# Reading a nanobody interface on archaeal ribosomal protein L22

The surface this nanobody covered consisted of two helical stretches and their neighbouring loops, with hydrophobic side chains set among polar and charged ones. It belonged to 60S ribosomal protein L22 from a Nitrososphaerales archaeon. All structures here were predicted, and every binding outcome was computed from those models, with nothing measured.

Target sequence: MKKAEDGLITIKMNELKDLTQNLASFLKERVGVEASVQDDKVMVSKGGRSEMTARRLKVYLKRFLYLQGLRRKYRVLVKGGEMNLVKLKEEVKVS

Starting nanobody: QVKLEESGGGLVQAGGSLRLSCAASGRIYLVLVMGWFRQTPGKERELVAAISLIDGSTHYADSVKGRFTISRDNAKSTVYLQMNSLKPEDTAVYYCAAGRDYDDFDYWGPGTQVTVSS

A model of the two together, with the target as the first chain:
């Protein structure tokens, strides 16, 4: 029986699946970590130069959402050992 | 920062089809919208079709609705323009464009000629 992908943190893009390559680009180019795309997921190597942890990755994913203008509509949740980018219920705001 | 490479242009008879491709590379996290513009000599570029990476919505010029389809291959960071039922008035240089919104295109390809003969 194969273990879950050892040494990798999985990011499920869910409704943001069209941005998998953009997120991988962000992680590689701006964060400096190895990231790959598989289907609608982005996979990040633990270890290496950055010594990536789930907590640190959550911070970077929030930055990604901010840079894409999505911070108000999406959140980063940890579920079952995986990172998830999930859409919040839409809110009407007066600004 | 973002490089756009186009392909697929050429000469085709009226009623024929072509498929244009545009691959994006570099800092693609800067790109939220991709699309196609076209230009004939002496005129300004006009938007032909665009697709949002945020919600997948598409936009088409009235002159191409029902004949052209824009799509994206997420894995290749590539957008396509399928051009069917081509008319001589579709003859133009077609430019791939990328940016953050439908009115905010910062990156442009070199253009590819599409010529539709009678």
């Amino acid at each position: 029986m194969k273990k879950a992908e050892d040494g990798l943190i999985t990011i499920k893009m869910n409704e943001l699946k069209d941005l998998t390559q953009n997120l991988a680009s962000f992680l590689k180019e701006r964060v400096g970590v190895e990231a790959s795309v598989q289907d609608d997921k982005v996979m990040v190597s633990k270890g290496g130069r950055s010594e990536m942890t789930a907590r640190r990755l959550k911070v970077y994913l929030k930055r990604f959402l901010y840079l894409q203008g999505l911070r108000r509509k999406y959140r980063v949740l940890v579920k079952g050992g995986e990172m998830n980018l999930v859409k919040l219920k839409e809110e009407v705001k007066v600004s | 920062q973002v490089k756009l490479e186009e392909s697929g242009g050429g000469l085709v008879q009226a009623g024929g089809s072509l498929r244009l491709s545009c691959a994006a590379s570099g800092r693609i996290y800067l790109v939220l919208v991709m699309g196609w513009f076209r230009q004939t000599p002496g005129k300004e570029r006009e938007l032909v079709a665009a697709i949002s990476l945020i919600d997948g919505s598409t936009h088409y010029a009235d002159s191409v609705k029902g004949r052209f389809t824009i799509s994206r291959d997420n894995a290749k960071s590539t957008v396509y323009l399928q051009m069917n039922s081509l008319k001589p008035e579709d003859t133009a240089v077609y430019y791939c464009a990328a940016g953050r919104d439908y009115d905010d295109f910062d990156y442009w390809g070199p253009g590819t000629q599409v010529t539709v003969s009678s």

Numbering runs sequentially along each chain and follows no antibody scheme. Initially, the binder's CDR1 lay across target Q21, N22, S25, F26, E29 and Q68, while CDR2 met target L19 and L70. Binder framework residues R72 and N74 bonded around target D18, and R100 in CDR3 bonded to the backbone of target L67. Each trial was compared with the incumbent, the best design up to then.

## Trial 1: G26H/L53S

G26H/L53S gave a predicted loss. Binder G26 in CDR1 had only grazed target S25 and E29, as had L53 in CDR2 with target D18 and L19. The variant could not be placed reliably, and such light contacts did not explain why.

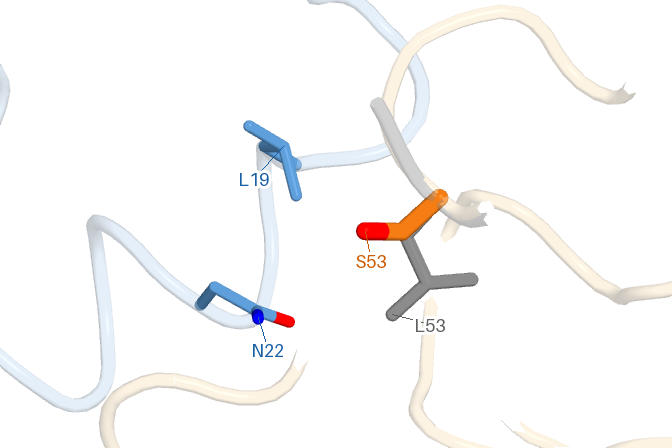
L53S near target L19 and N22, overlaid on the earlier pose, with the old side chain gray, the new one orange and target residues blue. Dashes in these pictures mark polar contacts in a single prediction; the text follows the consensus of the predictions, so the two can differ.

## Trial 2: I28L/Y29F

A predicted loss followed I28L/Y29F, both in CDR1. Binder I28 had rested against target Q21, N22 and S25, and Y29 against target S25, F26 and E29. The substitutions moved a branch and removed a hydroxyl, conservative changes that nevertheless left the binding mode uncertain.

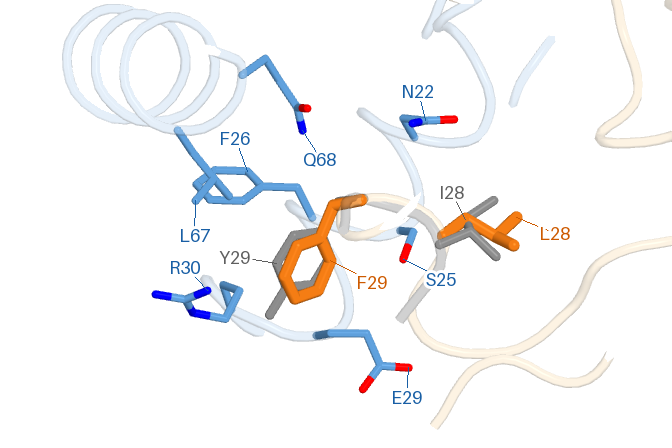
I28L/Y29F with target N22, S25, F26, E29 and Q68.

## Trial 3: I28F/L32Y

I28F/L32Y also came out as a predicted loss, without a dependable pose. Binder I28 had sat on the target helix carrying N22 and S25, and L32 in CDR1 against target Q68. Aromatic rings may have been awkward to fit where branched side chains had lain.

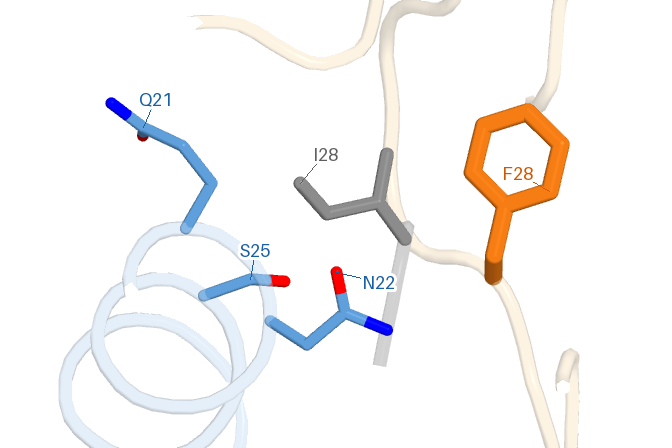
I28F beside target Q21, N22 and S25, overlaid on the earlier pose.

## Trial 4: Y29F/L30G

For Y29F/L30G, the result was a predicted loss. Binder L30 had made no consistent target contact, but glycine could have loosened CDR1 just as the ring against target F26 lost its hydroxyl. No trustworthy complex emerged to separate those possibilities.

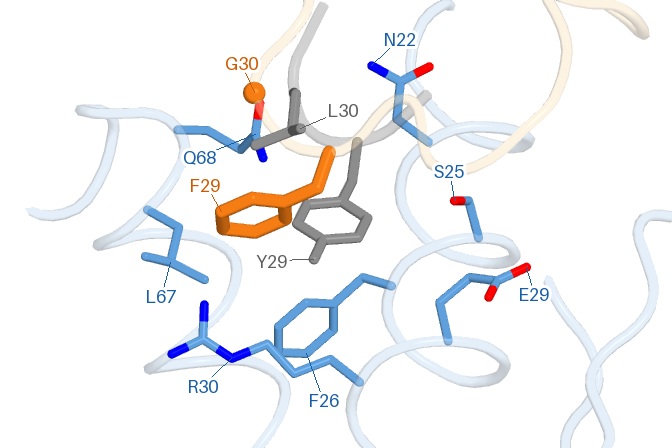
Y29F/L30G overlaid on the earlier pose near target S25, F26 and Q68.

## Trial 5: G26S/L32R

G26S/L32R produced a predicted gain and became the incumbent. Binder R32 kept leucine's contact with target Q68 and added a hydrogen bond to the backbone of target L67. Arginine's long stem and hydrogen-donating tip plausibly suited this helix end, where backbone carbonyls tend to be exposed. Binder S26 only brushed target E29, although its contribution was not isolated.

Elsewhere, the binder's R27 backbone bonded to target E29, Y29 reached target R30, and I54 reached target Q68. In exchange, binder V31 lost its bond to target N22, and R72 and N74 lost theirs to the target backbone at D18 and K17.

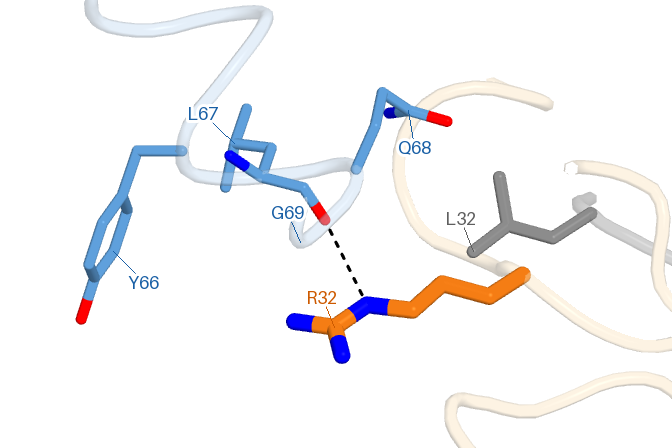
L32R with target Y66, L67, Q68 and G69.

## Trial 6: S26N/R27D

S26N/R27D brought a large predicted loss and no reliable pose. Binder S26 had skimmed target E29, and R27 had bonded to it through the backbone. Aspartate could in principle keep that bond, but its negative charge may have been repelled by the glutamate.

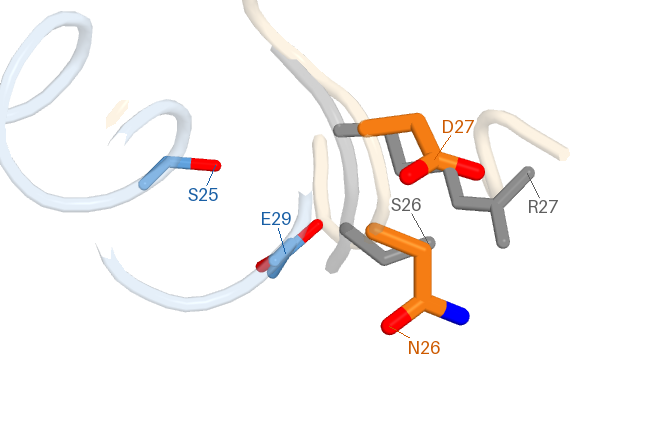
S26N/R27D near target S25 and E29, overlaid on the earlier pose.

## Trial 7: I28M/L53F

With I28M/L53F, the predicted loss was large. Binder I28 had nestled against target N22 and S25, while L53 lay at the fringe of target L19. A more flexible chain or a bulkier ring might have spoiled the fit, but the model was too uncertain to say.

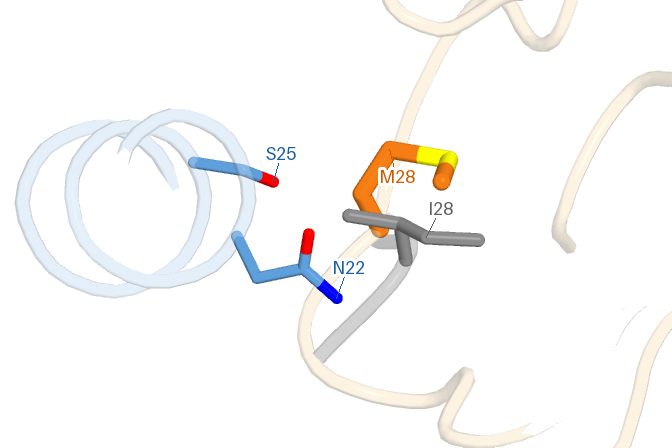
I28M beside target N22 and S25.

## Trial 8: Y29F/I54A

Y29F/I54A led to a large predicted loss, with the binder's placement unresolved. Binder Y29 had contacted target S25, F26 and R30, and I54 in CDR2 had covered target L19, Q68 and L70. Alanine was probably too short to cover those leucines, though the tyrosine substitution could also have been responsible.

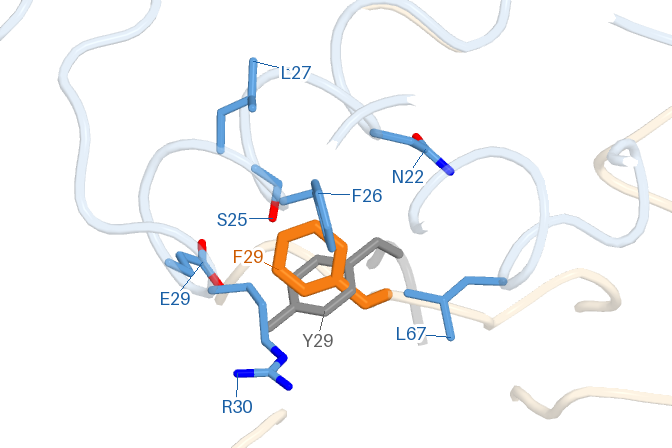
Y29F overlaid on the earlier pose among target S25, F26, R30 and L67.

## Trial 9: Y29F/R32L

Another large predicted loss came from Y29F/R32L, which yielded no credible pose. Leucine could not supply binder R32's hydrogen bond to target L67. Yet the starting design had docked with leucine there, so suspicion also fell on the hydroxyl removed from binder Y29.

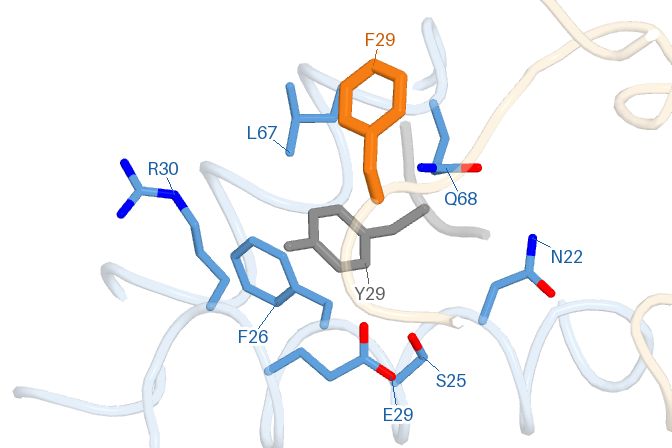
Y29F near target F26, R30 and Q68, overlaid on the earlier pose.

## Trial 10: R32N/I54Q

R32N/I54Q registered a large predicted loss, and its docking was unreliable. Asparagine may have been too short to reach the target L67 backbone as binder R32 had. Glutamine, meanwhile, put a polar amide where binder I54 had met the hydrophobic target L19 and L70.

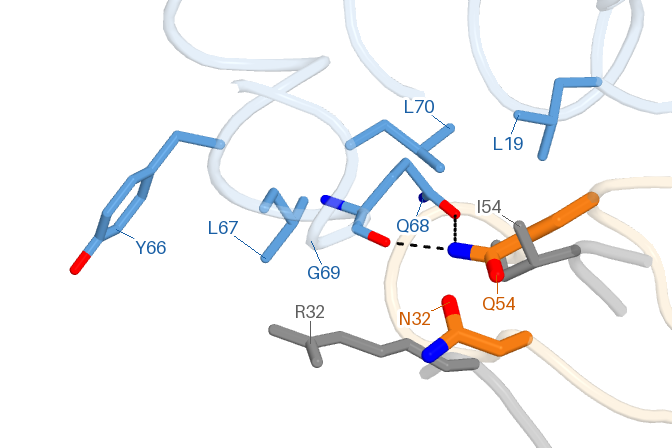
R32N/I54Q with target L19, L67, Q68 and L70.

## Trial 11: V31T/L53P

The outcome of V31T/L53P was a large predicted loss. Binder V31 in CDR1 and L53 in CDR2 had made only glancing contact with target Q68 and L19, respectively. Proline could have distorted CDR2, or threonine's hydroxyl unsettled CDR1, but there was no firm pose to inspect.

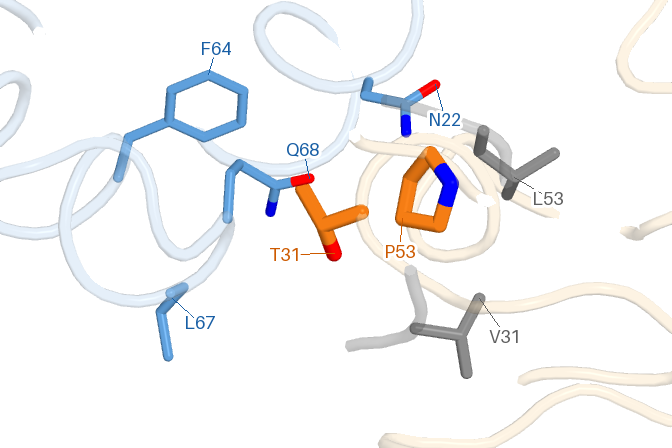
V31T/L53P overlaid on the earlier pose near target N22, F64, L67 and Q68.

## Trial 12: S26H/Y102F

S26H/Y102F delivered a predicted gain and took over as the incumbent. Binder H26 grazed target E29 much as serine had, and position 102 in CDR3 made no lasting contact before or after. These contacts did not explain the gain. Histidine's tolerance here hinted that L53S had been the problem in trial 1, albeit in a different background.

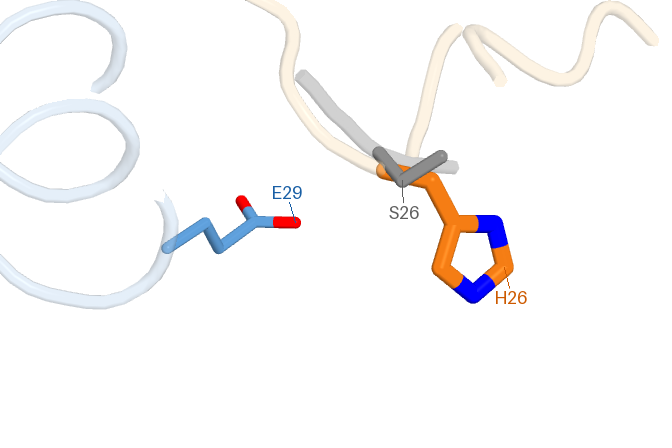
S26H beside target E29.

## Trial 13: I28V/Y29F

I28V/Y29F returned a large predicted loss and an uncertain complex. Valine shortened the binder side chain lying on target Q21, N22 and S25, while phenylalanine removed the polar tip from the ring against target S25, F26 and R30. This patch seemed sensitive even to small trims.

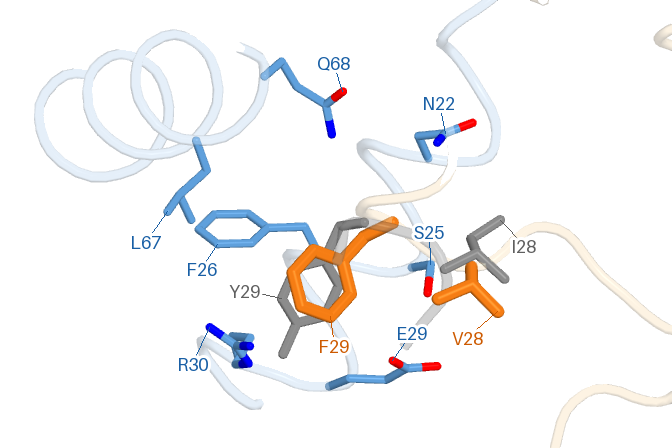
I28V/Y29F with target N22, S25, F26 and R30.

## Trial 14: I28L/I54L

I28L/I54L resulted in a predicted loss. Binder L28 still lay against target Q21, N22 and S25, and the backbones of both L28 and V31 gained bonds to target N22. Binder L54 kept target L19 and L70 but let go of Q68, and binder R27 stopped resting against target E29. Added hydrogen bonds thus did not guarantee a better design.

The pose survived leucine at binder position 28, which pointed tentatively toward Y29F as the disruptive substitution in trial 2.

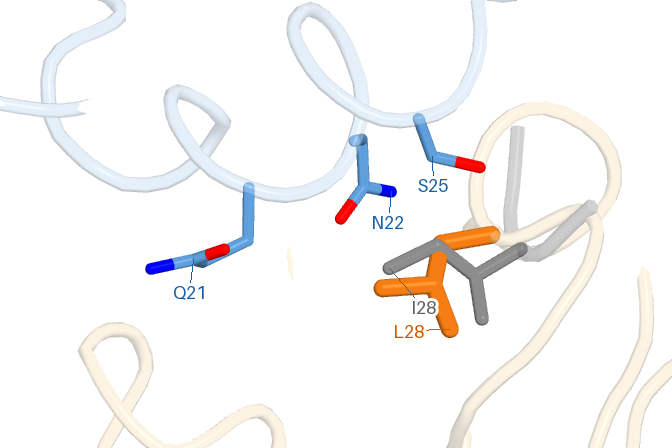
I28L against target Q21, N22 and S25.

## Trial 15: Y29L/R32S

A large predicted loss accompanied Y29L/R32S, with no settled pose. Leucine lacked the flat ring that binder Y29 had laid against target F26 and R30, and serine offered little of R32's surface for target Q68. Either could have weakened CDR1's modelled hold.

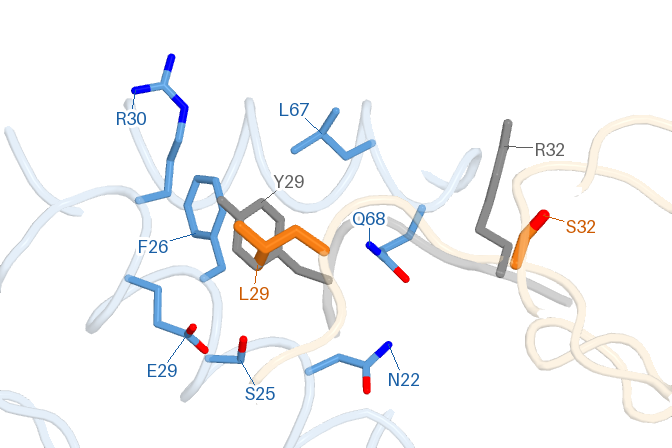
Y29L/R32S near target F26, R30 and Q68, overlaid on the earlier pose.

## Trial 16: R27N/Y29E

R27N/Y29E ended in a large predicted loss and could not be docked convincingly. Asparagine removed binder R27's positive charge beside target E29. Glutamate replaced the binder ring against target F26 with a carboxylate, probably a poor trade despite the nearby positive charge of target R30.

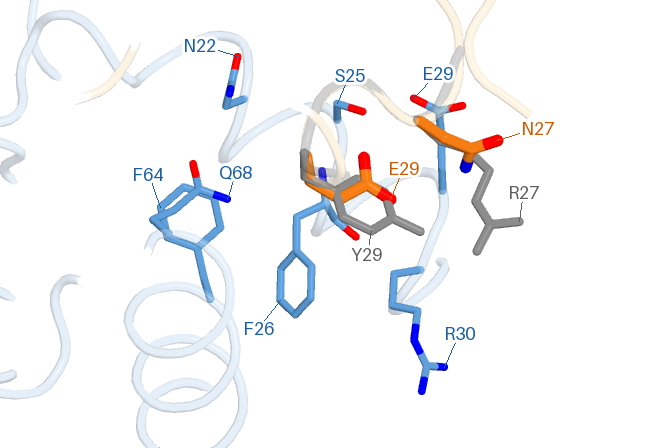
R27N/Y29E overlaid on the earlier pose around target F26, E29 and R30.

## Trial 17: I28S/Y29L

For I28S/Y29L, the predicted loss was again large and the pose undetermined. Binder I28 and Y29 had together covered the target helix from Q21 to R30. Serine and leucine shrank both side chains, probably leaving too little surface to seat the loop.

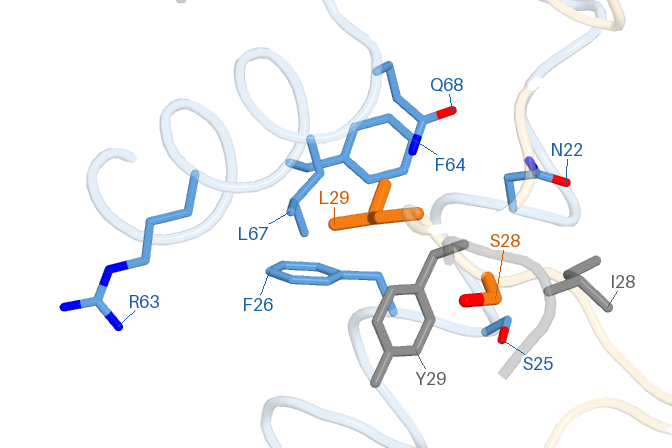
I28S/Y29L near target N22, S25 and F26, overlaid on the earlier pose.

## Trial 18: S52R/I54V

S52R/I54V, both in CDR2, gave a large predicted gain and became the incumbent. Binder R52, like the serine before it, had no persistent target contact. Binder V54 kept target L19 and L70 while releasing Q68. In CDR1, Y29 now reached target F64 and the V31 backbone bonded to target Q68, though R27 no longer leaned on target E29.

The smaller valine may have let CDR1 settle more closely, or arginine may have acted indirectly. Neither was tested alone.

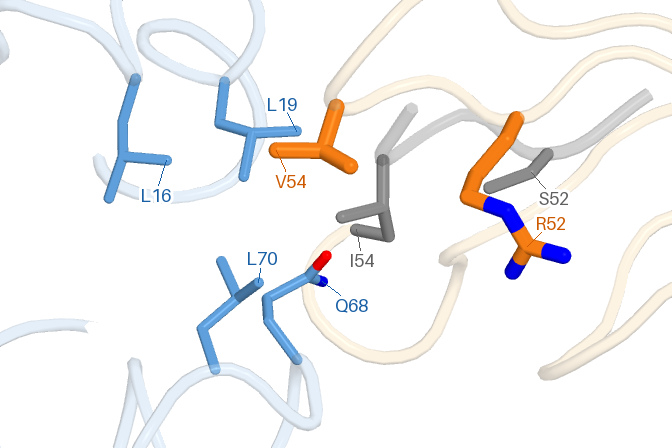
S52R/I54V with target L16, L19, Q68 and L70.

## The resulting design

The best design overall came from trial 18 and carried G26H/L32R/S52R/I54V/Y102F. It showed a large predicted gain over the start, with a confidently modelled interface.

Final nanobody: QVKLEESGGGLVQAGGSLRLSCAASHRIYLVRVMGWFRQTPGKERELVAAIRLVDGSTHYADSVKGRFTISRDNAKSTVYLQMNSLKPEDTAVYYCAAGRDFDDFDYWGPGTQVTVSS

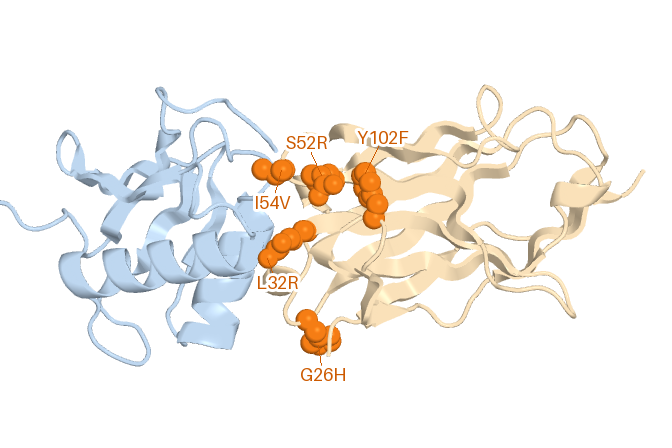
The whole final complex, with the target pale blue, the binder pale orange and side chains that differ from the start as orange spheres.

## What the predictions favored on this surface

The modelled interface rested mainly on CDR1. The predictions favored isoleucine at binder position 28 against target Q21, N22 and S25, and tyrosine at 29 against target S25, F26, R30, F64 and L67. Every variant replacing that tyrosine showed a predicted loss, though each carried a second substitution, and the contacts revealed no specific role for its hydroxyl.

Around this core, the models favored arginine at binder position 32, long enough to lie along target Q68 and bond to the L67 backbone. At 54 they favored a compact, branched hydrophobic residue for target L19 and L70, with valine in the best design. The backbones of binder R27 and V31 bonded to target E29 and Q68, while framework R72 formed a salt bridge with target D18 and N74 hydrogen-bonded to it.

With the caveat that all substitutions came in pairs, the predictions argued against shrinking or enlarging binder position 28, replacing Y29, shortening R32, placing an acid beside target E29, or putting alanine or glutamine at 54. They also favored leaving binder L53 alone, despite its faint contact with the target.